# Side-chain changes in a minibinder against an AraC/XylS-type helix-turn-helix protein

The surface covered by the binder combines exposed nonpolar side chains with polar groups from neighboring helices and loops. It belongs to an HTH araC/xylS-type domain-containing protein from unclassified Acidobacteriota, and the sequence used may be a single domain of that protein. All structures and effects on binding described here were computed, and none was tested experimentally.

Target sequence: MELLAMDQRIEKITLMIEENLHRELSLAWLAQAVNLSPSRMRHMFKTEVGITPTQYMQRLRMQRAKELLESTFLQVKEVRCRVGVNDDSHFVQEFKRAYGQTPLRYRTCYLEFMSEHEEFESDSHFRI

Starting binder sequence: DERLREEIIEEALQFLKNFQRELERFEEELRKQGASEEEIEREEQKMERAYEKEFKKFIEELQ

Here is the predicted structure of the unmutated complex.
Amino acid sequence: MELLAMDQRIEKITLMIEENLHRELSLAWLAQAVNLSPSRMRHMFKTEVGITPTQYMQRLRMQRAKELLESTFLQVKEVRCRVGVNDDSHFVQEFKRAYGQTPLRYRTCYLEFMSEHEEFESDSHFRI
Amino acid sequence: DERLREEIIEEALQFLKNFQRELERFEEELRKQGASEEEIEREEQKMERAYEKEFKKFIEELQ
């Protein structure tokens, strides 16, 4: 059985996306960084990763937002800004699509669950 | 210190639960008035933004 290897250029793009979520990223800039046209990069990325670069970026932004809601009391507006989303309504809609609840309701449910299981006392990364 | 942190988290949770109940009542009132799901979402987001200013102030006063 042979190991499946991801194209090094696509791997570089995933790292660039992960490291720059807080910023607005252009697909043209990502494609240029690996010497591909945007169209070619989008196609190769989808083939290798299974979703488009835009969908991948959005998924990571929502995952980072979830982590911030779980570990801080940052306002939802502040969480949105930290993950590079500029529009309040868009952020709430996309978060709700990803996790089934608005960001505020998600935080409430998460904190309630953690409180009922006494996990706050062992969770040293929660920042107040 | 850890006891204080836990107390702050418990106060924050109670604040958020109270707000969640207010949102549910507001959502029900809007539905009774015939509001669309889009209208309800817009009005709830406005309430959430206003309430988060109060939440931030509340948390800051506990610290």

The 63-residue binder lay against this surface with two helices. Helix 1 ran past the target's I128, F73, L111 and T108, while helix 2 met the target's S89, L104, Q75 and F73. Below, residues numbered up to 63 belong to the binder, and all higher numbers to the target. Each mutant was made from, and compared with, the best design so far, initially the starting binder.

## 1. E6→R

E6 in helix 1 lay against the target's E121, a like charge. With arginine there, predicted binding was unchanged, and the change was not kept. R6 formed a salt bridge with target E118, and E10 gained a hydrogen bond to target S115. Such exposed pairings may yield little because water competes for them.

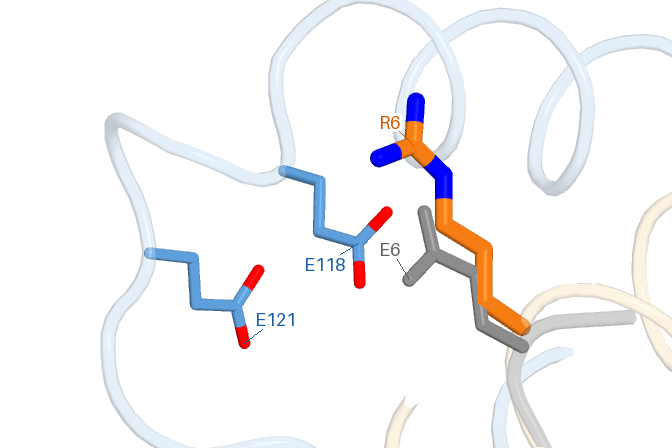
E6→R near target E118 and E121, with the old side chain gray, the new one orange and target residues blue. Each close-up shows one of several predicted models, with close polar atoms joined by dashes; only those that persist from model to model count as bonds in the text.

## 2. E52→Y

E52 in helix 2 packed against the target's Q75 and V76 and hydrogen-bonded to the V76 backbone. The tyrosine mutant was expected to be a much weaker binder and was discarded. It could not be placed reliably on the target, possibly because a bulky ring cannot reproduce the carboxylate's approach to the backbone.

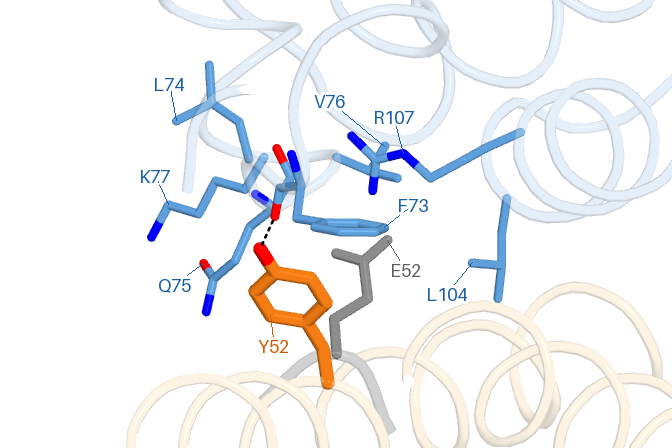
E52→Y with target Q75, V76, K77 and surrounding residues.

## 3. I9→W/L13→M/Q45→R/E52→L

In helix 1, I9 touched the target's F73, F120 and F126, and L13 its L111 and E112. In helix 2, Q45 hydrogen-bonded to target S89, and E52 to the V76 backbone. Together the changes gave a large predicted loss and were dropped. No dependable binding mode emerged. Leucine cannot make the side-chain hydrogen bond at position 52, but no single change could be blamed.

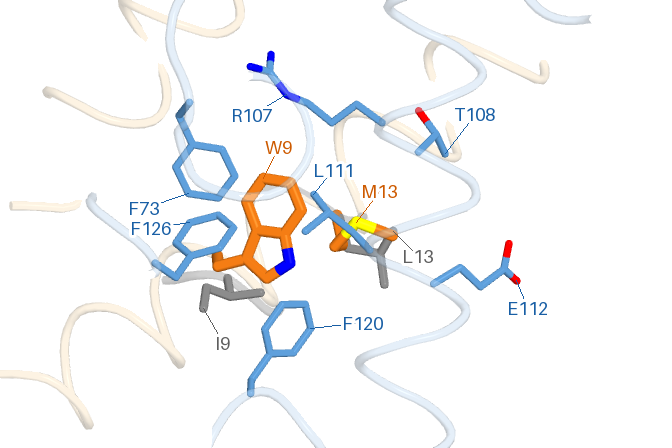
I9→W and L13→M near target F73, L111, F120 and F126, with the mutant laid onto the earlier design's pose.

## 4. L16→Q

L16, midway along helix 1, rested on the target's R107 and T108. Glutamine was predicted to weaken binding greatly and was not retained. The modeled complex became uncertain. Leucine probably covers the nonpolar parts of these target residues, where an amide would shed water without finding suitable partners.

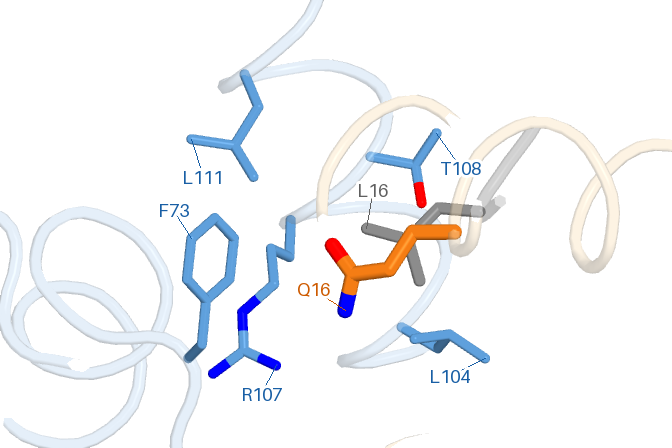
L16→Q with target R107, T108 and neighboring nonpolar residues.

## 5. L13→M

L13 contacted the target's L111 and E112. Predicted affinity was lower with methionine alone, so leucine stayed. The mutant's position on the target was unresolved. Since both residues are hydrophobic, leucine's branched, less flexible shape may be what matters.

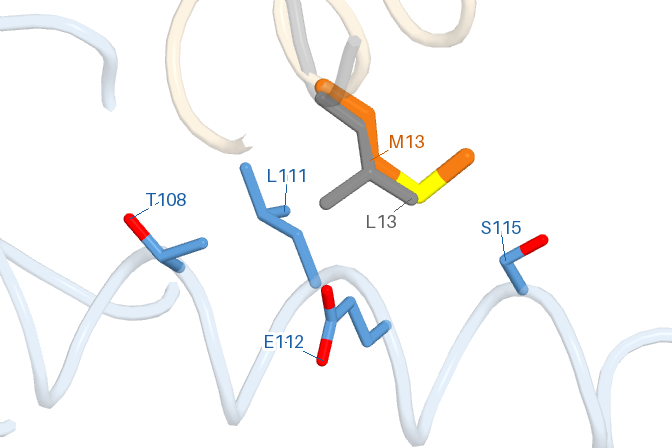
L13→M among target T108, L111, E112 and S115.

## 6. K53→S

K53 in helix 2 only grazed the target's Q75. Serine left predicted binding essentially unchanged and was not adopted. It made similarly marginal contact with Q75, suggesting that neither side chain contributed much.

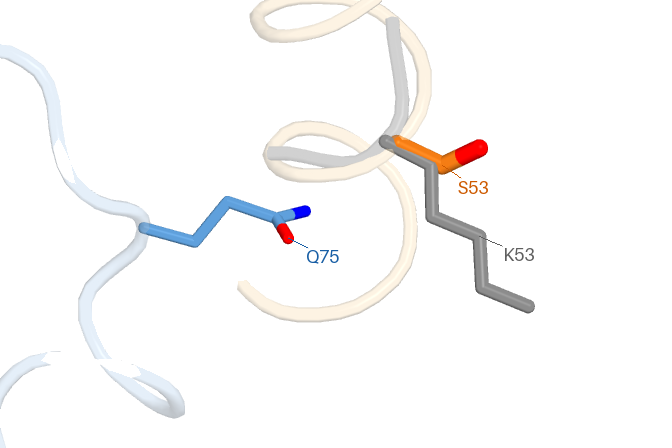
K53→S beside target Q75.

## 7. K53→D

The same lysine, at the fringe of target Q75, was changed to aspartate. This mutant was expected to be a stronger binder and became the best design so far. D53 hydrogen-bonded to Q75 and formed a salt bridge with target K77. Because serine had made no difference, the benefit probably came from these new interactions rather than from removing the lysine.

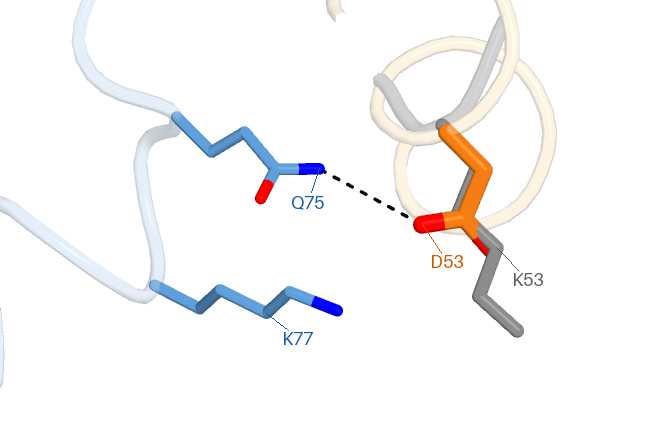
K53→D with target Q75 and K77.

## 8. E52→D

E52 packed against the target's Q75 and V76, with hydrogen bonds from its own backbone to Q75 and to the backbone of V76. Shortening it to aspartate brought a predicted gain, and the change was carried forward alongside D53. D52 kept the packing and bonded to the backbones of both V76 and K77, while E48 gained a hydrogen bond to target T102. The shorter side chain likely held its carboxylate at a better distance from the backbone NH groups.

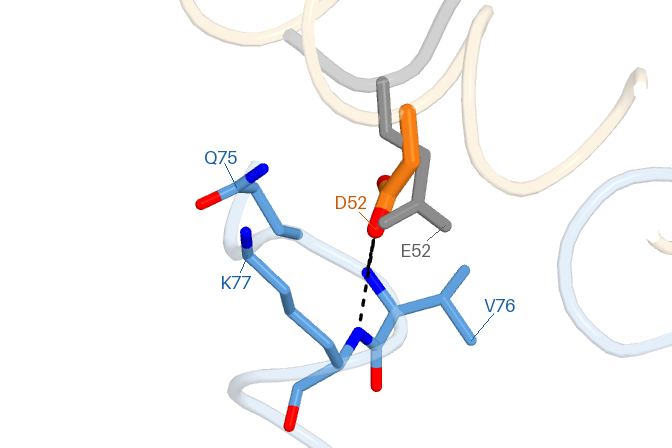
E52→D with target Q75, V76 and K77.

## 9. L13→F

L13 still lay on the target's L111 and E112. Phenylalanine reduced predicted binding and was set aside. The ring touched the same residues, but K17 lost its salt bridge to target E112, Q20 its contact with R105, and Q45 its hydrogen bond to S89. The extra bulk may have shifted the binder, again suggesting a site that selects for shape.

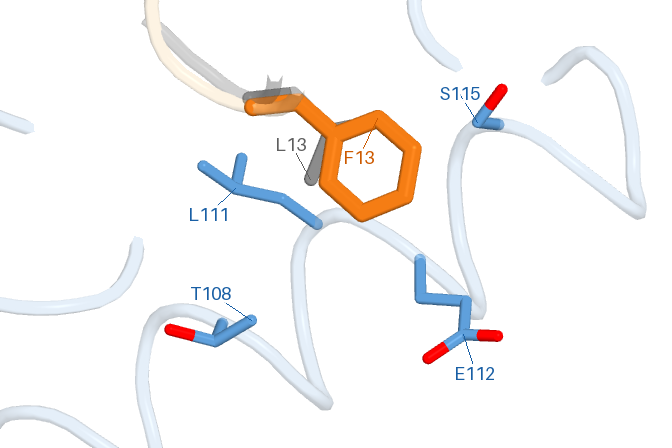
L13→F with target T108, L111, E112 and S115.

## 10. E48→A

E48 in helix 2 hydrogen-bonded to the target's T102 and packed against T102 and L104. Predicted affinity was about the same with alanine, and glutamate remained. A48 had no persistent target contact, so the glutamate's interactions appeared dispensable and were unlikely to explain the predicted benefit of D52.

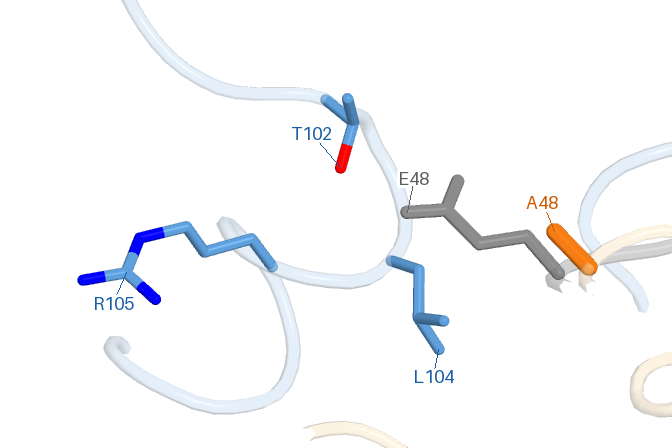
E48→A near target T102, L104 and R105.

## 11. F55→T

F55 in helix 2 packed against the target's F73. Threonine was predicted to weaken binding and was not kept. T55 no longer reached the target consistently, although E44 and Q45 picked up contacts with target T102 and V92, respectively. These apparently could not replace the aromatic packing.

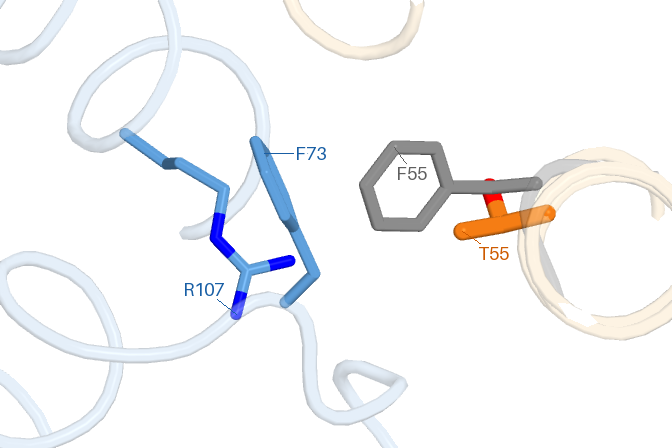
F55→T near target F73 and R107.

## 12. I9→F/L13→S/K17→L/D52→E

I9 touched the target's F73, L13 its L111 and E112, and K17 formed a salt bridge with E112. D52 bonded to the target backbone at V76 and K77. Predicted affinity was far lower for this combination, which was abandoned. No reliable complex was obtained. Reverting D52 undid an earlier predicted gain and serine removed nonpolar bulk at position 13, but the individual contributions were not separable.

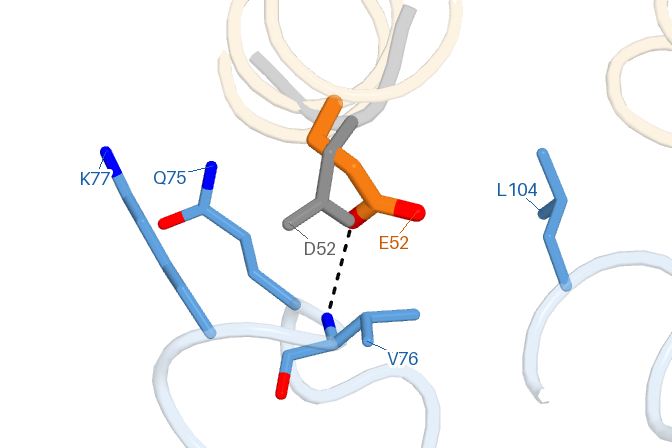
D52→E with target Q75, V76, K77 and L104.

## 13. Q45→H

Q45 in helix 2 hydrogen-bonded to the target's S89. Histidine produced neither a predicted gain nor a loss, and Q45 stayed. H45 leaned on target D88 and V92 instead, perhaps trading one modest interaction for another.

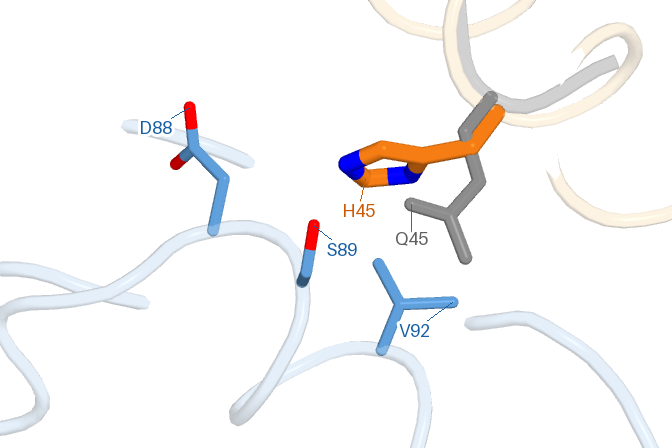
Q45→H with target D88, S89 and V92.

## 14. R5→K

R5, near the start of helix 1, just brushed the target's I128. Predicted binding was unchanged with lysine, which was not taken forward. K5 hydrogen-bonded to the target backbone at D123 and F126 and packed against D123 and I128, while Q45 gained contact with V92. The target's terminal loop may be too mobile for such bonds to add much.

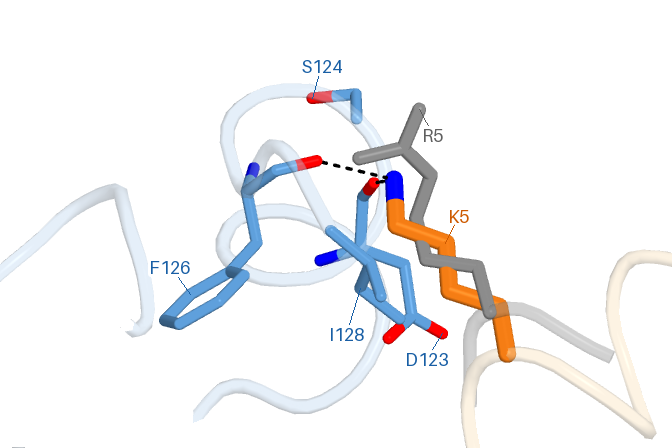
R5→K near target D123, S124, F126 and I128.

## 15. L23→I/E41→D/E48→D/D52→S

L23 in helix 1 had no regular target contact. In helix 2, E41 paired with the target's K96, E48 touched T102 and L104, and D52 bonded to the V76 and K77 backbone. This mutant was expected to be a much weaker binder and was discarded.

I23 stayed clear of the target, D41 kept the salt bridge, and D48 touched only L104. S52 retained the V76 bond but lost the K77 bond and the packing, and new target contacts from E44 and Q45 did not compensate. Since position 48 had tolerated alanine, D52→S was a plausible cause, though it was never tested alone.

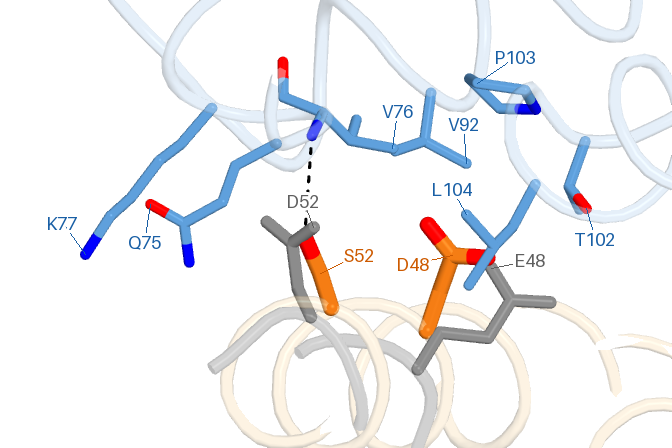
E48→D and D52→S near target Q75, V76, K77, T102 and L104.

## 16. I9→V

I9 packed against the target's F73. The valine mutant had similar predicted affinity, and isoleucine was retained. V9 still reached F73, and Q45 gained contact with target V92. A smaller branched side chain appeared sufficient here.

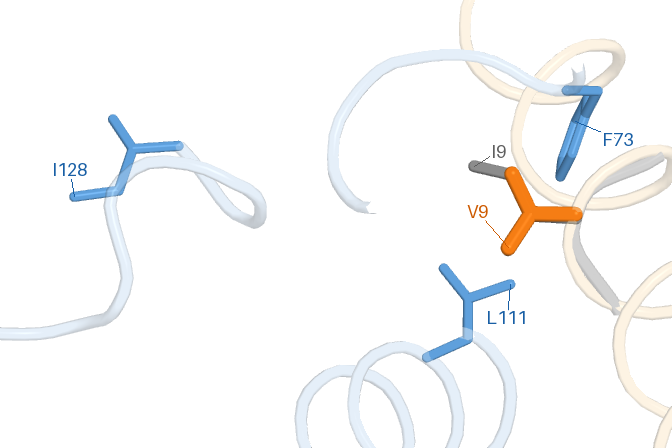
I9→V with target F73, L111 and I128.

## 17. R49→E

R49 in helix 2 made only slight contact with the target's D88. Reversing its charge left predicted binding about the same, and the change was not adopted. E49 sat near the like-charged D88, while Q45 gained packing against target S89. Solvent may have screened the repulsion at this edge.

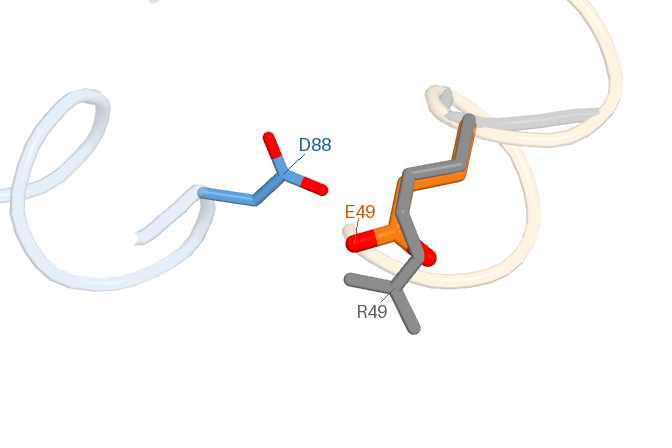
R49→E beside target D88.

## 18. E10→R/Q20→V/E24→D/E27→K

Of these helix 1 residues, only Q20 consistently touched the target, at R105. Predicted binding was improved, and all four changes were kept. V20 packed against target T108, and D24 formed a salt bridge with R105. R10 made no lasting contact, K27 lay near the like-charged R105, and K56 lost its salt bridge to target E78. The new packing and charge pair may have outweighed these costs, but no change was isolated.

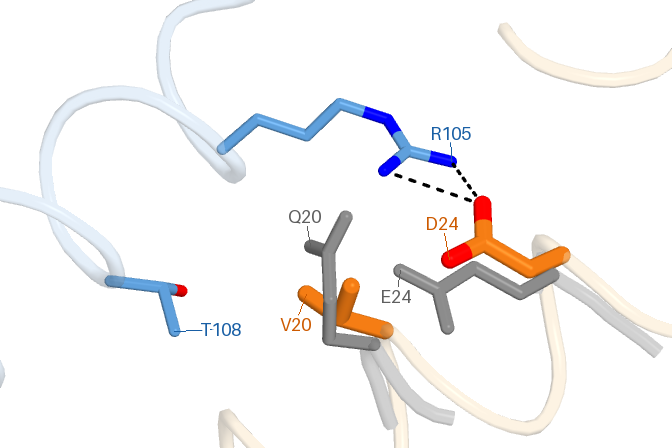
Q20→V and E24→D with target R105 and T108.

## The final design and the target's preferences

The best design overall carried E10→R/Q20→V/E24→D/E27→K/E52→D/K53→D. Its predicted affinity was far higher than that of the starting binder, and its interface was modeled with confidence.

Final binder sequence: DERLREEIIREALQFLKNFVRELDRFKEELRKQGASEEEIEREEQKMERAYDDEFKKFIEELQ

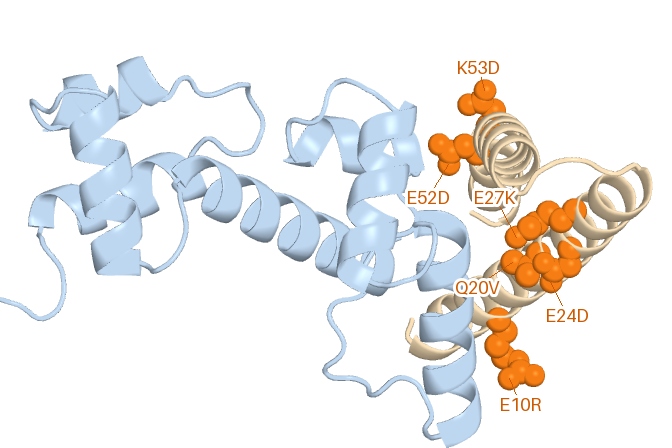
The final complex, with the target pale blue, the binder pale orange and side chains that differ from the start shown as orange spheres.

The predictions favored well-fitted hydrophobic side chains at the center of the interface: leucine at binder position 13 against target L111, leucine at 16 against R107 and T108, and phenylalanine at 55 against F73. Either isoleucine or valine served at position 9. Beside the target's Q75–K77 segment, they favored aspartate at 52 to engage the backbone and at 53 to pair with K77. Valine at 20 and aspartate at 24 were supported only as part of a combination.

Positions 5, 6, 45, 48 and 49 tolerated the single changes tried, and added contacts there brought no predicted gain. The models argued against methionine or phenylalanine at 13, a polar amide at 16, a small polar residue at 55 and a bulky ring at 52.